The target is a DUF5348 domain-containing protein from Bacillota.

Target sequence: MKMEIVHEQLKRWGELVIRTEGGQTFELHLGDTTFDYEKRVFSFRASGAEFVIDGDCVESIEMHFSGVED

Starting antibody Fv, numbered sequentially along each chain: VH: EVQLQQSGPVLVKPGASVKISCKASGYTISYNTIHWVRQSNGKSLEWIGRIIPSSDSTSYKHNFKDKASLTVDKSSSTAYMELHSLTSEDSAVYYCARGPLDYWGQGTTLTVSS VL: QAVVTQESALTTSPGETVTLTCRSSTGALTTANDVNWVQEKPDHLFTGLIAGTDFRFPGVPARFSGSLIGDKAALTITGAQTEDEAIYFCALLQNGSIVFGGGTKLTVL

The predicted pose of the binder on its target:
């Protein structure tokens, strides 16, 4: 999916779980994720490393509803 | 309805530590970042830090790195901020807010009397 | 470190369009930046309006919109109402941190 869709959903929900076409899963947080529209990448820090991800390689996103707790 | 309910006002002496709570309801606390912010002298907001409850990952503004400690108890749906070595300059209203800054707690007034 | 600057006060009238701005000391704000807007009403009542520069939260009145204007982020109120009298903060979200502007006191007369 296009990087703009990923960014728009991150703005709305504050957090996403993404799956890349390569099968990797990442948790993104608004303000912790940097989008570069010229290079078509996004980046974030996790586990003492910085990840740079192909911005158009996201296959799916998971968003968690705000609602009544279980 | 999403709600963040904070603990009540606190009056302490310089040098003390305090722990402020922020109980989340209406959503699962692990689904969003919790930010902590203070408001001094009636207007200015200062970001203190944030915690990602799913991983307990924390990030702090540099000047709060040794002042604040953020934790979350997922079983009680409650975030905590502990403030250490308090001075009168730490007197402010302290807020929790969830990740996109859409919902905020009601604030906790901290008074550090000299 | 970035300093985020807002107008300290603005006055408008009911039905008028007013625009609040938010500027970063480190450079132009672009589509790669995330600027949130937050409203403070009396008794410390904080409510989010806008995330990521232009996304209006559900339940926020349609008269509120966020955008980029030149090198600044902007909050526009199209047809201001008396209940919009409040303090408005912008927040620049980056690298896991937040820098708040000084806040704009909006008076609606």
């Amino acid at each position: 999916m296009k990087m703009e869709i990923v960014h728009e959903q991150l703005k709305r929900w504050g957090e996403l779980v993404i799956r890349t076409e390569g099968g990797q899963t990442f948790e993104l947080h608004l303000g912790d994720t940097t989008f570069d529209y010229e290079k078509r990448v996004f980046s974030f820090r996790a586990s003492g490393a910085e990840f740079v991800i192909d911005g158009d390689c996201v296959e799916s996103i998971e968003m968690h509803f705000s609602g009544v707790e279980d | 309805e999403v709600q963040l309910q904070q603990s009540g006002p606190v009056l302490v002496k310089p040098g003390a530590s305090v722990k402020i709570s922020c109980k989340a309801s209406g959503y699962t606390i692990s689904y969003n970042t919790i930010h902590w912010v203070r408001q001094s002298n009636g207007k200015s907001l200062e970001w203190i830090g944030r915690i990602i409850p799913s991983s307990d990952s924390t990030s702090y503004k540099h000047n709060f790195k040794d002042k604040a400690s953020l934790t979350v108890d997922k079983s009680s749906s409650t975030a905590y901020m502990e403030l250490h070595s308090l001075t009168s300059e730490d007197s402010a209203v302290y807020y929790c807010a969830r990740g996109p800054l859409d919902y905020w707690g009601q604030g906790t007034t901290l008074t550090v009397s000299s | 470190q970035a300093v985020v600057t807002q107008e300290s006060a603005l006055t408008t009238s009911p039905g008028e369009t007013v625009t609040l701005t938010c500027r970063s000391s480190t450079g132009a704000l672009t589509t790669a930046n995330d600027v949130n807007w937050v409203q403070e009403k009396p008794d410390h009542l904080f409510t989010g309006l806008i995330a990521g520069t232009d996304f209006r939260f559900p339940g926020v009145p349609a008269r509120f919109s966020g955008s980029l204007i030149g090198d600044k982020a902007a909050l526009t109120i199209t047809g201001a109402q008396t209940e919009d009298e409040a303090i408005y903060f912008c927040a620049l979200l980056q690298n896991g941190s937040i820098v708040f502007g000084g806040g704009t006191k909006l008076t609606v007369l």

Every structure and binding effect described here is computed, and none has been measured.

## Mutant 1

Heavy-chain Thr33→Ala with light-chain Phe57→Leu/Gly96→Ala ranks higher than the starting antibody and becomes the baseline. In CDR-L3, Ala96 keeps the backbone hydrogen bond to target Gly31 and adds packing against target Asp32. Heavy-chain Ala33 gives up a hydrogen bond to target His29, while light-chain position 57 stays peripheral. The new packing may help, but the substitutions share the credit.

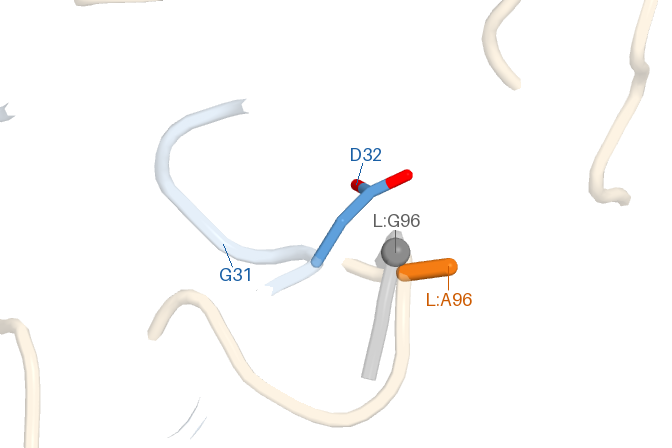
Light-chain Gly96→Ala, with the old residue gray, the new side chain orange, and target Gly31 and Asp32 blue. Here and below, any dashes link polar atoms that lie close in one sampled model; the text counts only contacts that most of the models share.

## Mutant 2

Heavy-chain Gly26→Tyr with light-chain Gly52→Ala/Ser97→Arg brings a large predicted loss. In the baseline, both glycines form backbone hydrogen bonds, to target Ser66 and Lys11 respectively. Added side chains might crowd those approaches, but the mutant cannot be reliably placed on the target.

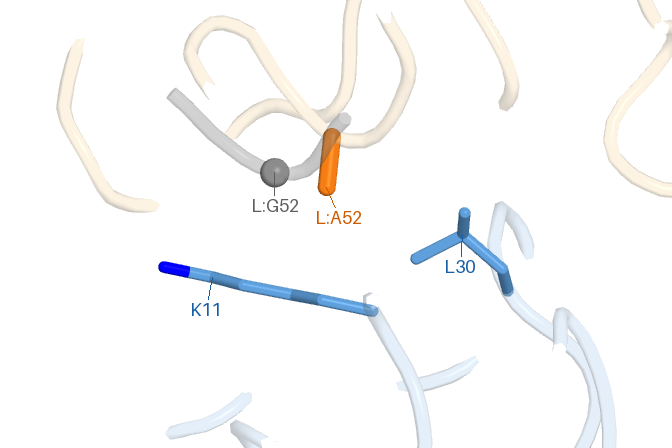
Light-chain Gly52→Ala beside target Lys11 and Leu30.

## Mutant 3

Heavy-chain Tyr31→Ile/Pro100→Val with light-chain Phe55→Trp ranks lower. Ile31 retains target His64 and also reaches target Glu15 and Glu27, while Val100 and Trp55 keep their predecessors' partners. Heavy-chain Asn32 trades its hydrogen bond with the target's Trp13 backbone for one with Glu15, possibly a poor exchange.

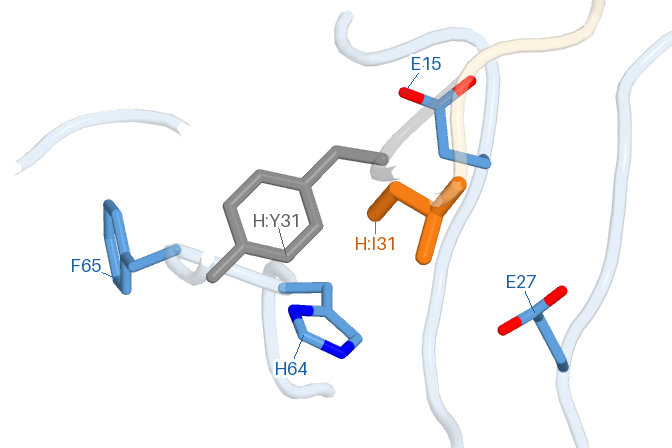
Heavy-chain Tyr31→Ile with target Glu15, Glu27, His64 and Phe65.

## Mutant 4

Heavy-chain Tyr31→Phe/Asn32→Phe/Asp56→Gly gives a predicted loss. Phe31 extends its packing from target His64 to Phe65, and position 56 has no lasting contact either way. Phe32 rests against target Trp13, but its ring cannot replace asparagine's hydrogen bond to that backbone. This may outweigh the contacts gained elsewhere.

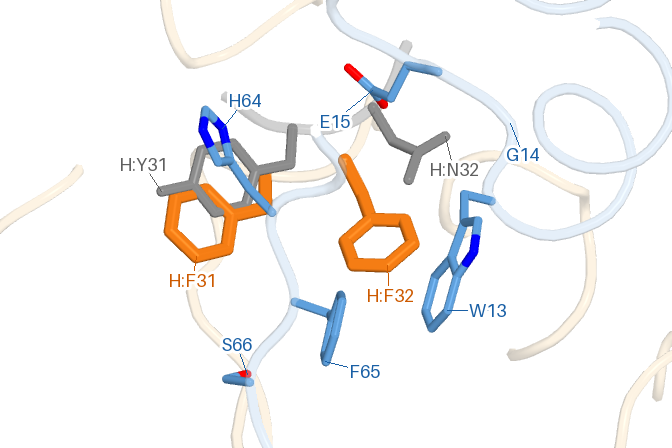
Heavy-chain Tyr31→Phe/Asn32→Phe near target Trp13, His64 and Phe65.

## Mutant 5

Heavy-chain Ser54→Tyr with light-chain Gly52→Ile/Ala96→Ser ranks far lower. No dependable complex emerges, so the old contacts are the only guide. Tyrosine may be too long to keep Ser54's hydrogen bond to target Glu27, and isoleucine may push CDR-L2 away from target Lys11.

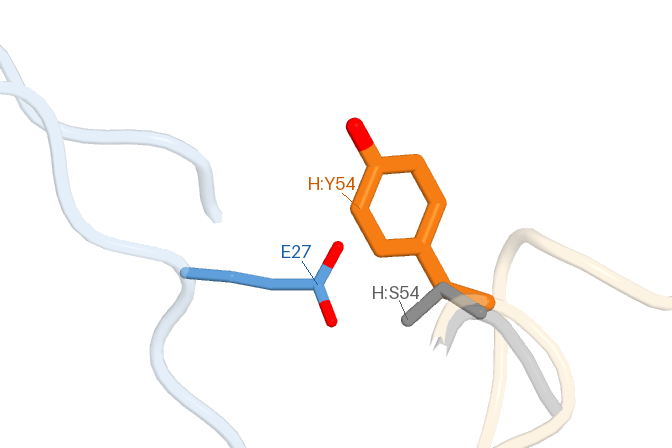
Heavy-chain Ser54→Tyr overlaid on the baseline pose beside target Glu27.

## Mutant 6

Heavy-chain Tyr31→Thr/Ser54→Arg with light-chain Ala51→Tyr produces a large predicted loss and an uncertain binding mode. Ala51, a framework residue, only grazes target Lys11 and Leu30 in the baseline, and a ring may not fit there. Arg54 could in principle pair with target Glu27, but opposite charges also need suitable geometry.

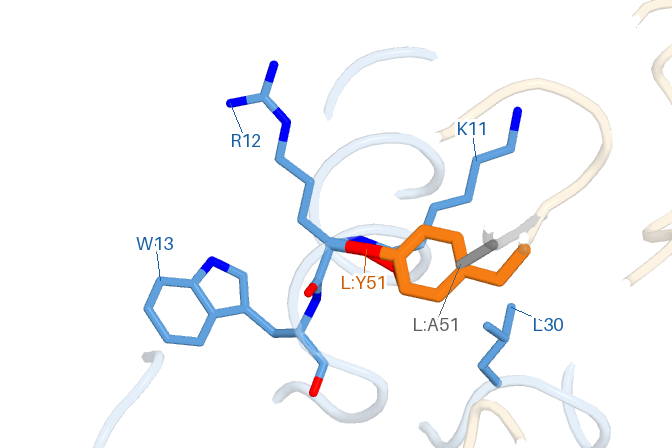
Light-chain Ala51→Tyr with target Lys11, Arg12, Trp13 and Leu30.

## Mutant 7

Light-chain Ala32→Leu leaves the ranking essentially unchanged and is not kept. This CDR-L1 residue goes from brushing target Phe35 to lying against target Thr34. Other contacts appear too, but hydrogen bonds vanish between heavy-chain Ser54 and target Glu27, and between light-chain Asp34 and target His7. The changes seem to cancel.

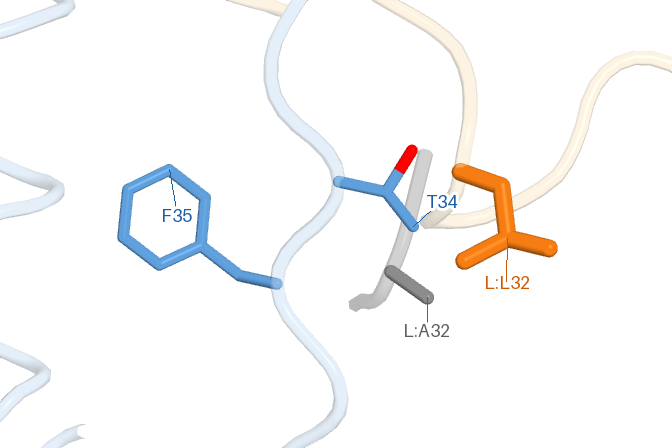
Light-chain Ala32→Leu beside target Thr34 and Phe35.

## Mutant 8

With heavy-chain Tyr27→His/Asn32→Ser and light-chain Gly52→Ser, the antibody ranks far lower, and its placement is unreliable. The original residues contact target Ser66, Trp13 and Lys11 respectively. Even a small side chain may be too much at light-chain position 52, although the CDR-H1 substitutions could also be responsible.

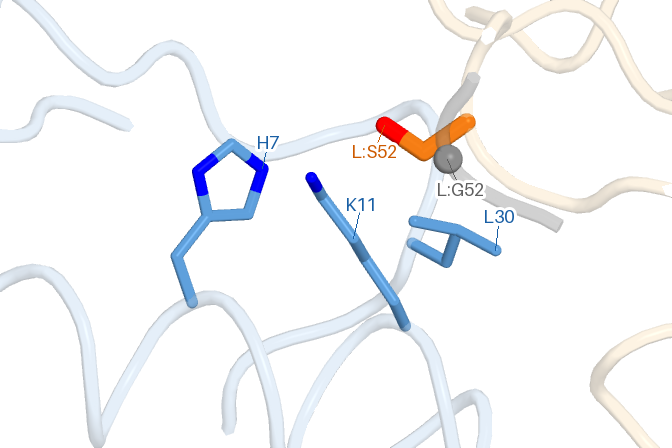
Light-chain Gly52→Ser near target His7, Lys11 and Leu30.

## Mutant 9

Heavy-chain Tyr31→Arg with light-chain Thr31→Arg/Phe55→Tyr delivers a predicted gain, and all three substitutions enter the baseline. Heavy-chain Arg31 preserves the packing against target His64 and adds hydrogen bonds to it and to the target's Phe65 backbone.

Where threonine made only glancing contact, light-chain Arg31 forms a salt bridge with target Glu4 and leans on target Tyr37, though it also nears the target's positive Arg40. Light-chain Tyr55 stays against target Lys11 and Arg12. The arginines' long reach and polar tips plausibly explain the gain, but neither is tested alone.

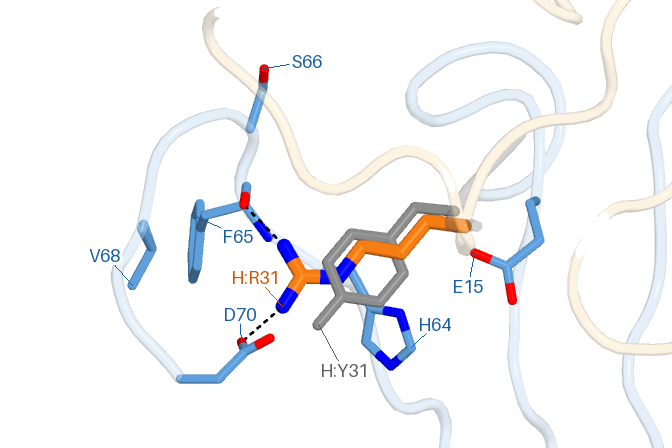
Heavy-chain Tyr31→Arg near target Glu15, His64 and Phe65.

## Mutant 10

Light-chain Gly52→Val/Asn95→Ser/Ala96→Pro ranks far lower and yields no trustworthy structure. All three original residues make backbone hydrogen bonds: Gly52 to target Lys11, the others to target Gly31. Valine may crowd the first site, while proline, which restricts the backbone and lacks an amide hydrogen, may disrupt the second.

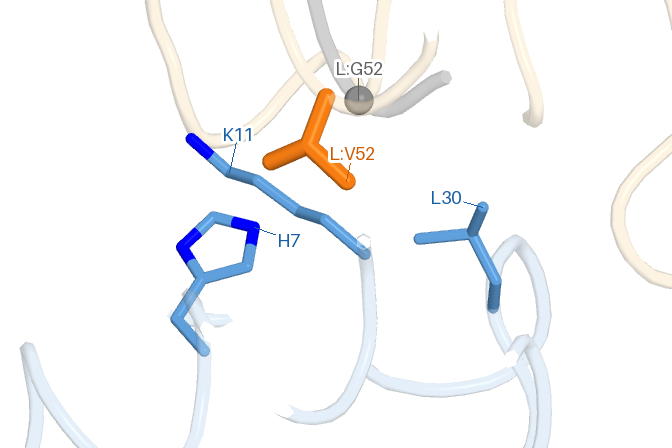
Light-chain Gly52→Val overlaid on the baseline pose with target His7, Lys11 and Leu30.

## Mutant 11

Light-chain Asp34→Asn/Tyr55→Ile causes a large predicted loss, leaving the new contacts unresolved. Asp34 normally hydrogen-bonds to target His7 and sits against target Leu30. Neutral asparagine may be a poorer partner for the histidine, and isoleucine lacks the flat face that Tyr55 offers target Lys11 and Arg12.

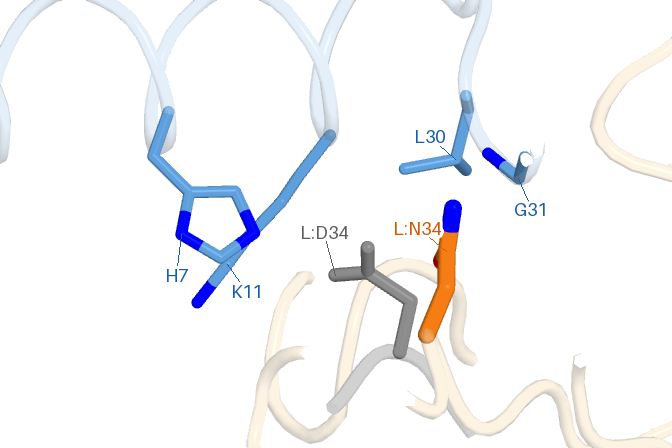
Light-chain Asp34→Asn overlaid on the baseline pose with target His7, Lys11, Leu30 and Gly31.

## Mutant 12

On its own, heavy-chain Ala33→Ser ranks lower. Both residues only skim target His29, so the contacts do not explain the difference.

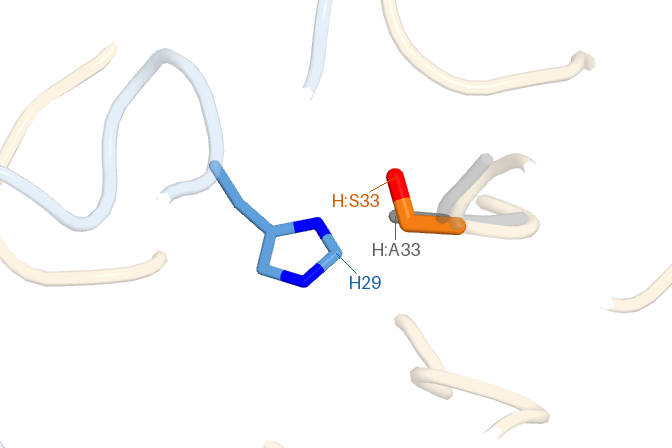
Heavy-chain Ala33→Ser beside target His29.

## Mutant 13

For heavy-chain Arg31→Met/Ala33→Pro with light-chain Tyr55→Arg, the predicted loss is large. Without a reliable complex, each substitution is suspect. Methionine cannot reproduce arginine's hydrogen bonds to target His64 and Phe65, proline may distort CDR-H1, and Arg55 would bring positive charge to target Lys11 and Arg12.

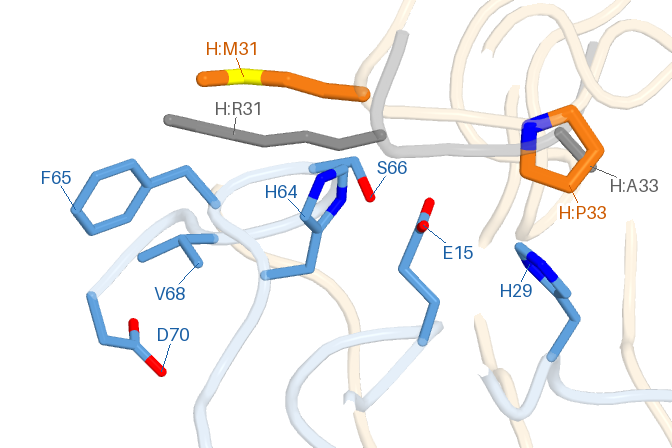
Heavy-chain Arg31→Met/Ala33→Pro near target His29, His64 and Phe65.

## Mutant 14

Heavy-chain Ile52→Leu/Pro100→Phe with light-chain Tyr55→Asp ranks far lower. Leu52 still meets target His29, Phe100 covers target Trp13 as well as Gly14, and Asp55 remains against target Lys11 and Arg12. These contacts offer no clear explanation, though losing the broad ring at light-chain position 55 may matter despite aspartate's complementary charge.

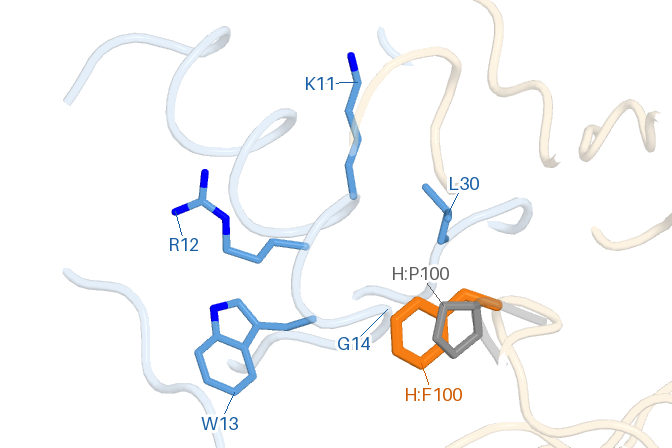
Heavy-chain Pro100→Phe with target Lys11 through Gly14 and Leu30.

## Mutant 15

Combining heavy-chain Ser54→Ile with light-chain Tyr55→Gly/Ser97→Thr leads to a large predicted loss and no convincing pose. Isoleucine removes the hydroxyl suited to target Glu27, and glycine removes the ring covering target Lys11 and Arg12. Both seem likelier causes than replacing Ser97, which hardly reaches target Gly31.

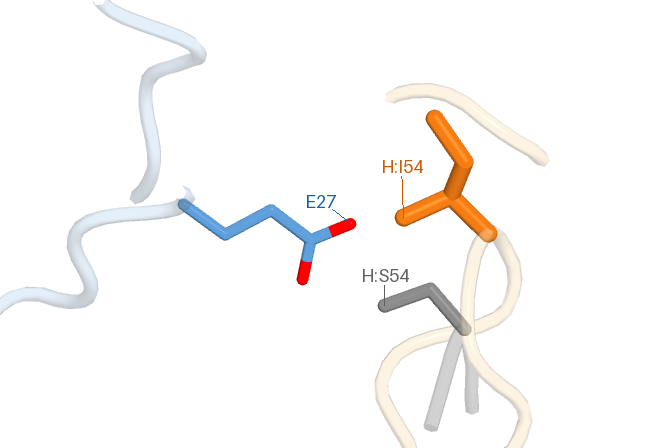
Heavy-chain Ser54→Ile beside target Glu27.

## Mutant 16

Heavy-chain Pro100→Lys ranks higher and is carried forward. At this CDR-H3 position, proline simply rests against target Gly14. Lysine keeps that contact, lies along target Trp13 and hydrogen-bonds to the backbone of target Arg12. This substitution alone accounts for the predicted gain, probably because its flexible stem packs while its tip reaches a carbonyl near the end of the target's helix.

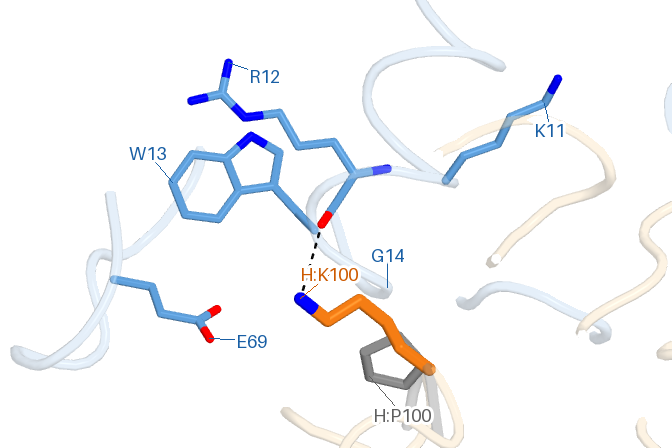
Heavy-chain Pro100→Lys with target Lys11 through Gly14 and Glu69.

## Mutant 17

Heavy-chain Tyr27→Leu/Lys100→Gln brings a predicted gain and becomes the baseline. Gln100 preserves lysine's contacts and adds a hydrogen bond to the backbone of target Lys11. Leu27 replaces packing against target Ser66 with faint contact there and at target Gly67. A neutral amide may suit this positively charged helix better than lysine does, though the effects of the two substitutions cannot be separated.

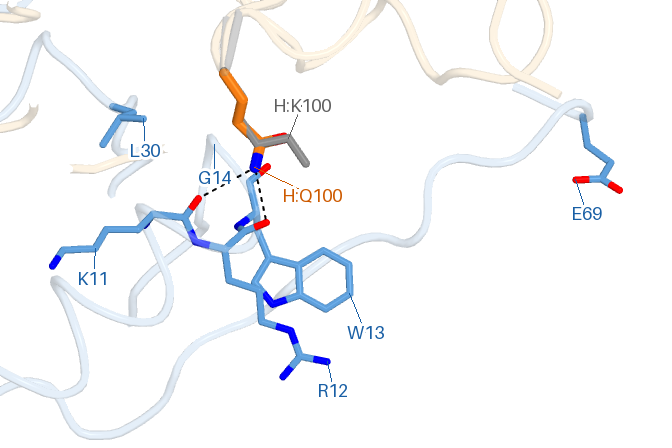
Heavy-chain Lys100→Gln with target Lys11 through Gly14, Leu30 and Glu69.

## What this target wants

Mutant 17 is the best design overall, ranking far higher than the start with a confidently predicted interface. It carries heavy-chain Tyr27→Leu/Tyr31→Arg/Thr33→Ala/Pro100→Gln and light-chain Thr31→Arg/Phe55→Tyr/Phe57→Leu/Gly96→Ala.

Final sequence: VH: EVQLQQSGPVLVKPGASVKISCKASGLTISRNAIHWVRQSNGKSLEWIGRIIPSSDSTSYKHNFKDKASLTVDKSSSTAYMELHSLTSEDSAVYYCARGQLDYWGQGTTLTVSS VL: QAVVTQESALTTSPGETVTLTCRSSTGALTRANDVNWVQEKPDHLFTGLIAGTDYRLPGVPARFSGSLIGDKAALTITGAQTEDEAIYFCALLQNASIVFGGGTKLTVL

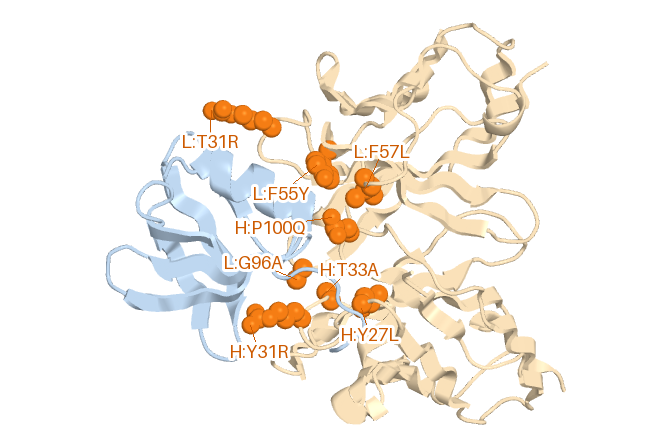
The final complex, with the target pale blue, the antibody pale orange and substituted side chains as orange spheres.

Around target Lys11 through Gly14, the predictions favor a flexible hydrogen-bond donor at heavy-chain position 100, such as glutamine or lysine. They also favor light-chain Gly52 and Tyr55 or Phe55, while the unchanged light-chain Asp54 pairs with target Lys11.

Arginine appears suitable at position 31 of both chains. The light-chain one pairs with target Glu4. In the final model, the heavy-chain one pairs with target Glu27 and lies against target Glu15 and His64, so its exact partners vary between models.

Toward target Glu27 through Asp32, the favored design keeps small residues at heavy-chain Ala33 and Ser54 and light-chain Ala96, along with CDR-L3's backbone hydrogen bonds to target Gly31. Heavy-chain Ile52 and light-chain Leu93 supply hydrophobic packing, heavy-chain Arg50 pairs with target Asp32, and light-chain Asp34 touches target Leu30 while hydrogen-bonding to target His7.

The predictions disfavor serine at heavy-chain position 33. They also argue against replacing light-chain Gly52, removing the ring at light-chain position 55 or enlarging heavy-chain Ser54, although these patterns come entirely from mutants with several substitutions.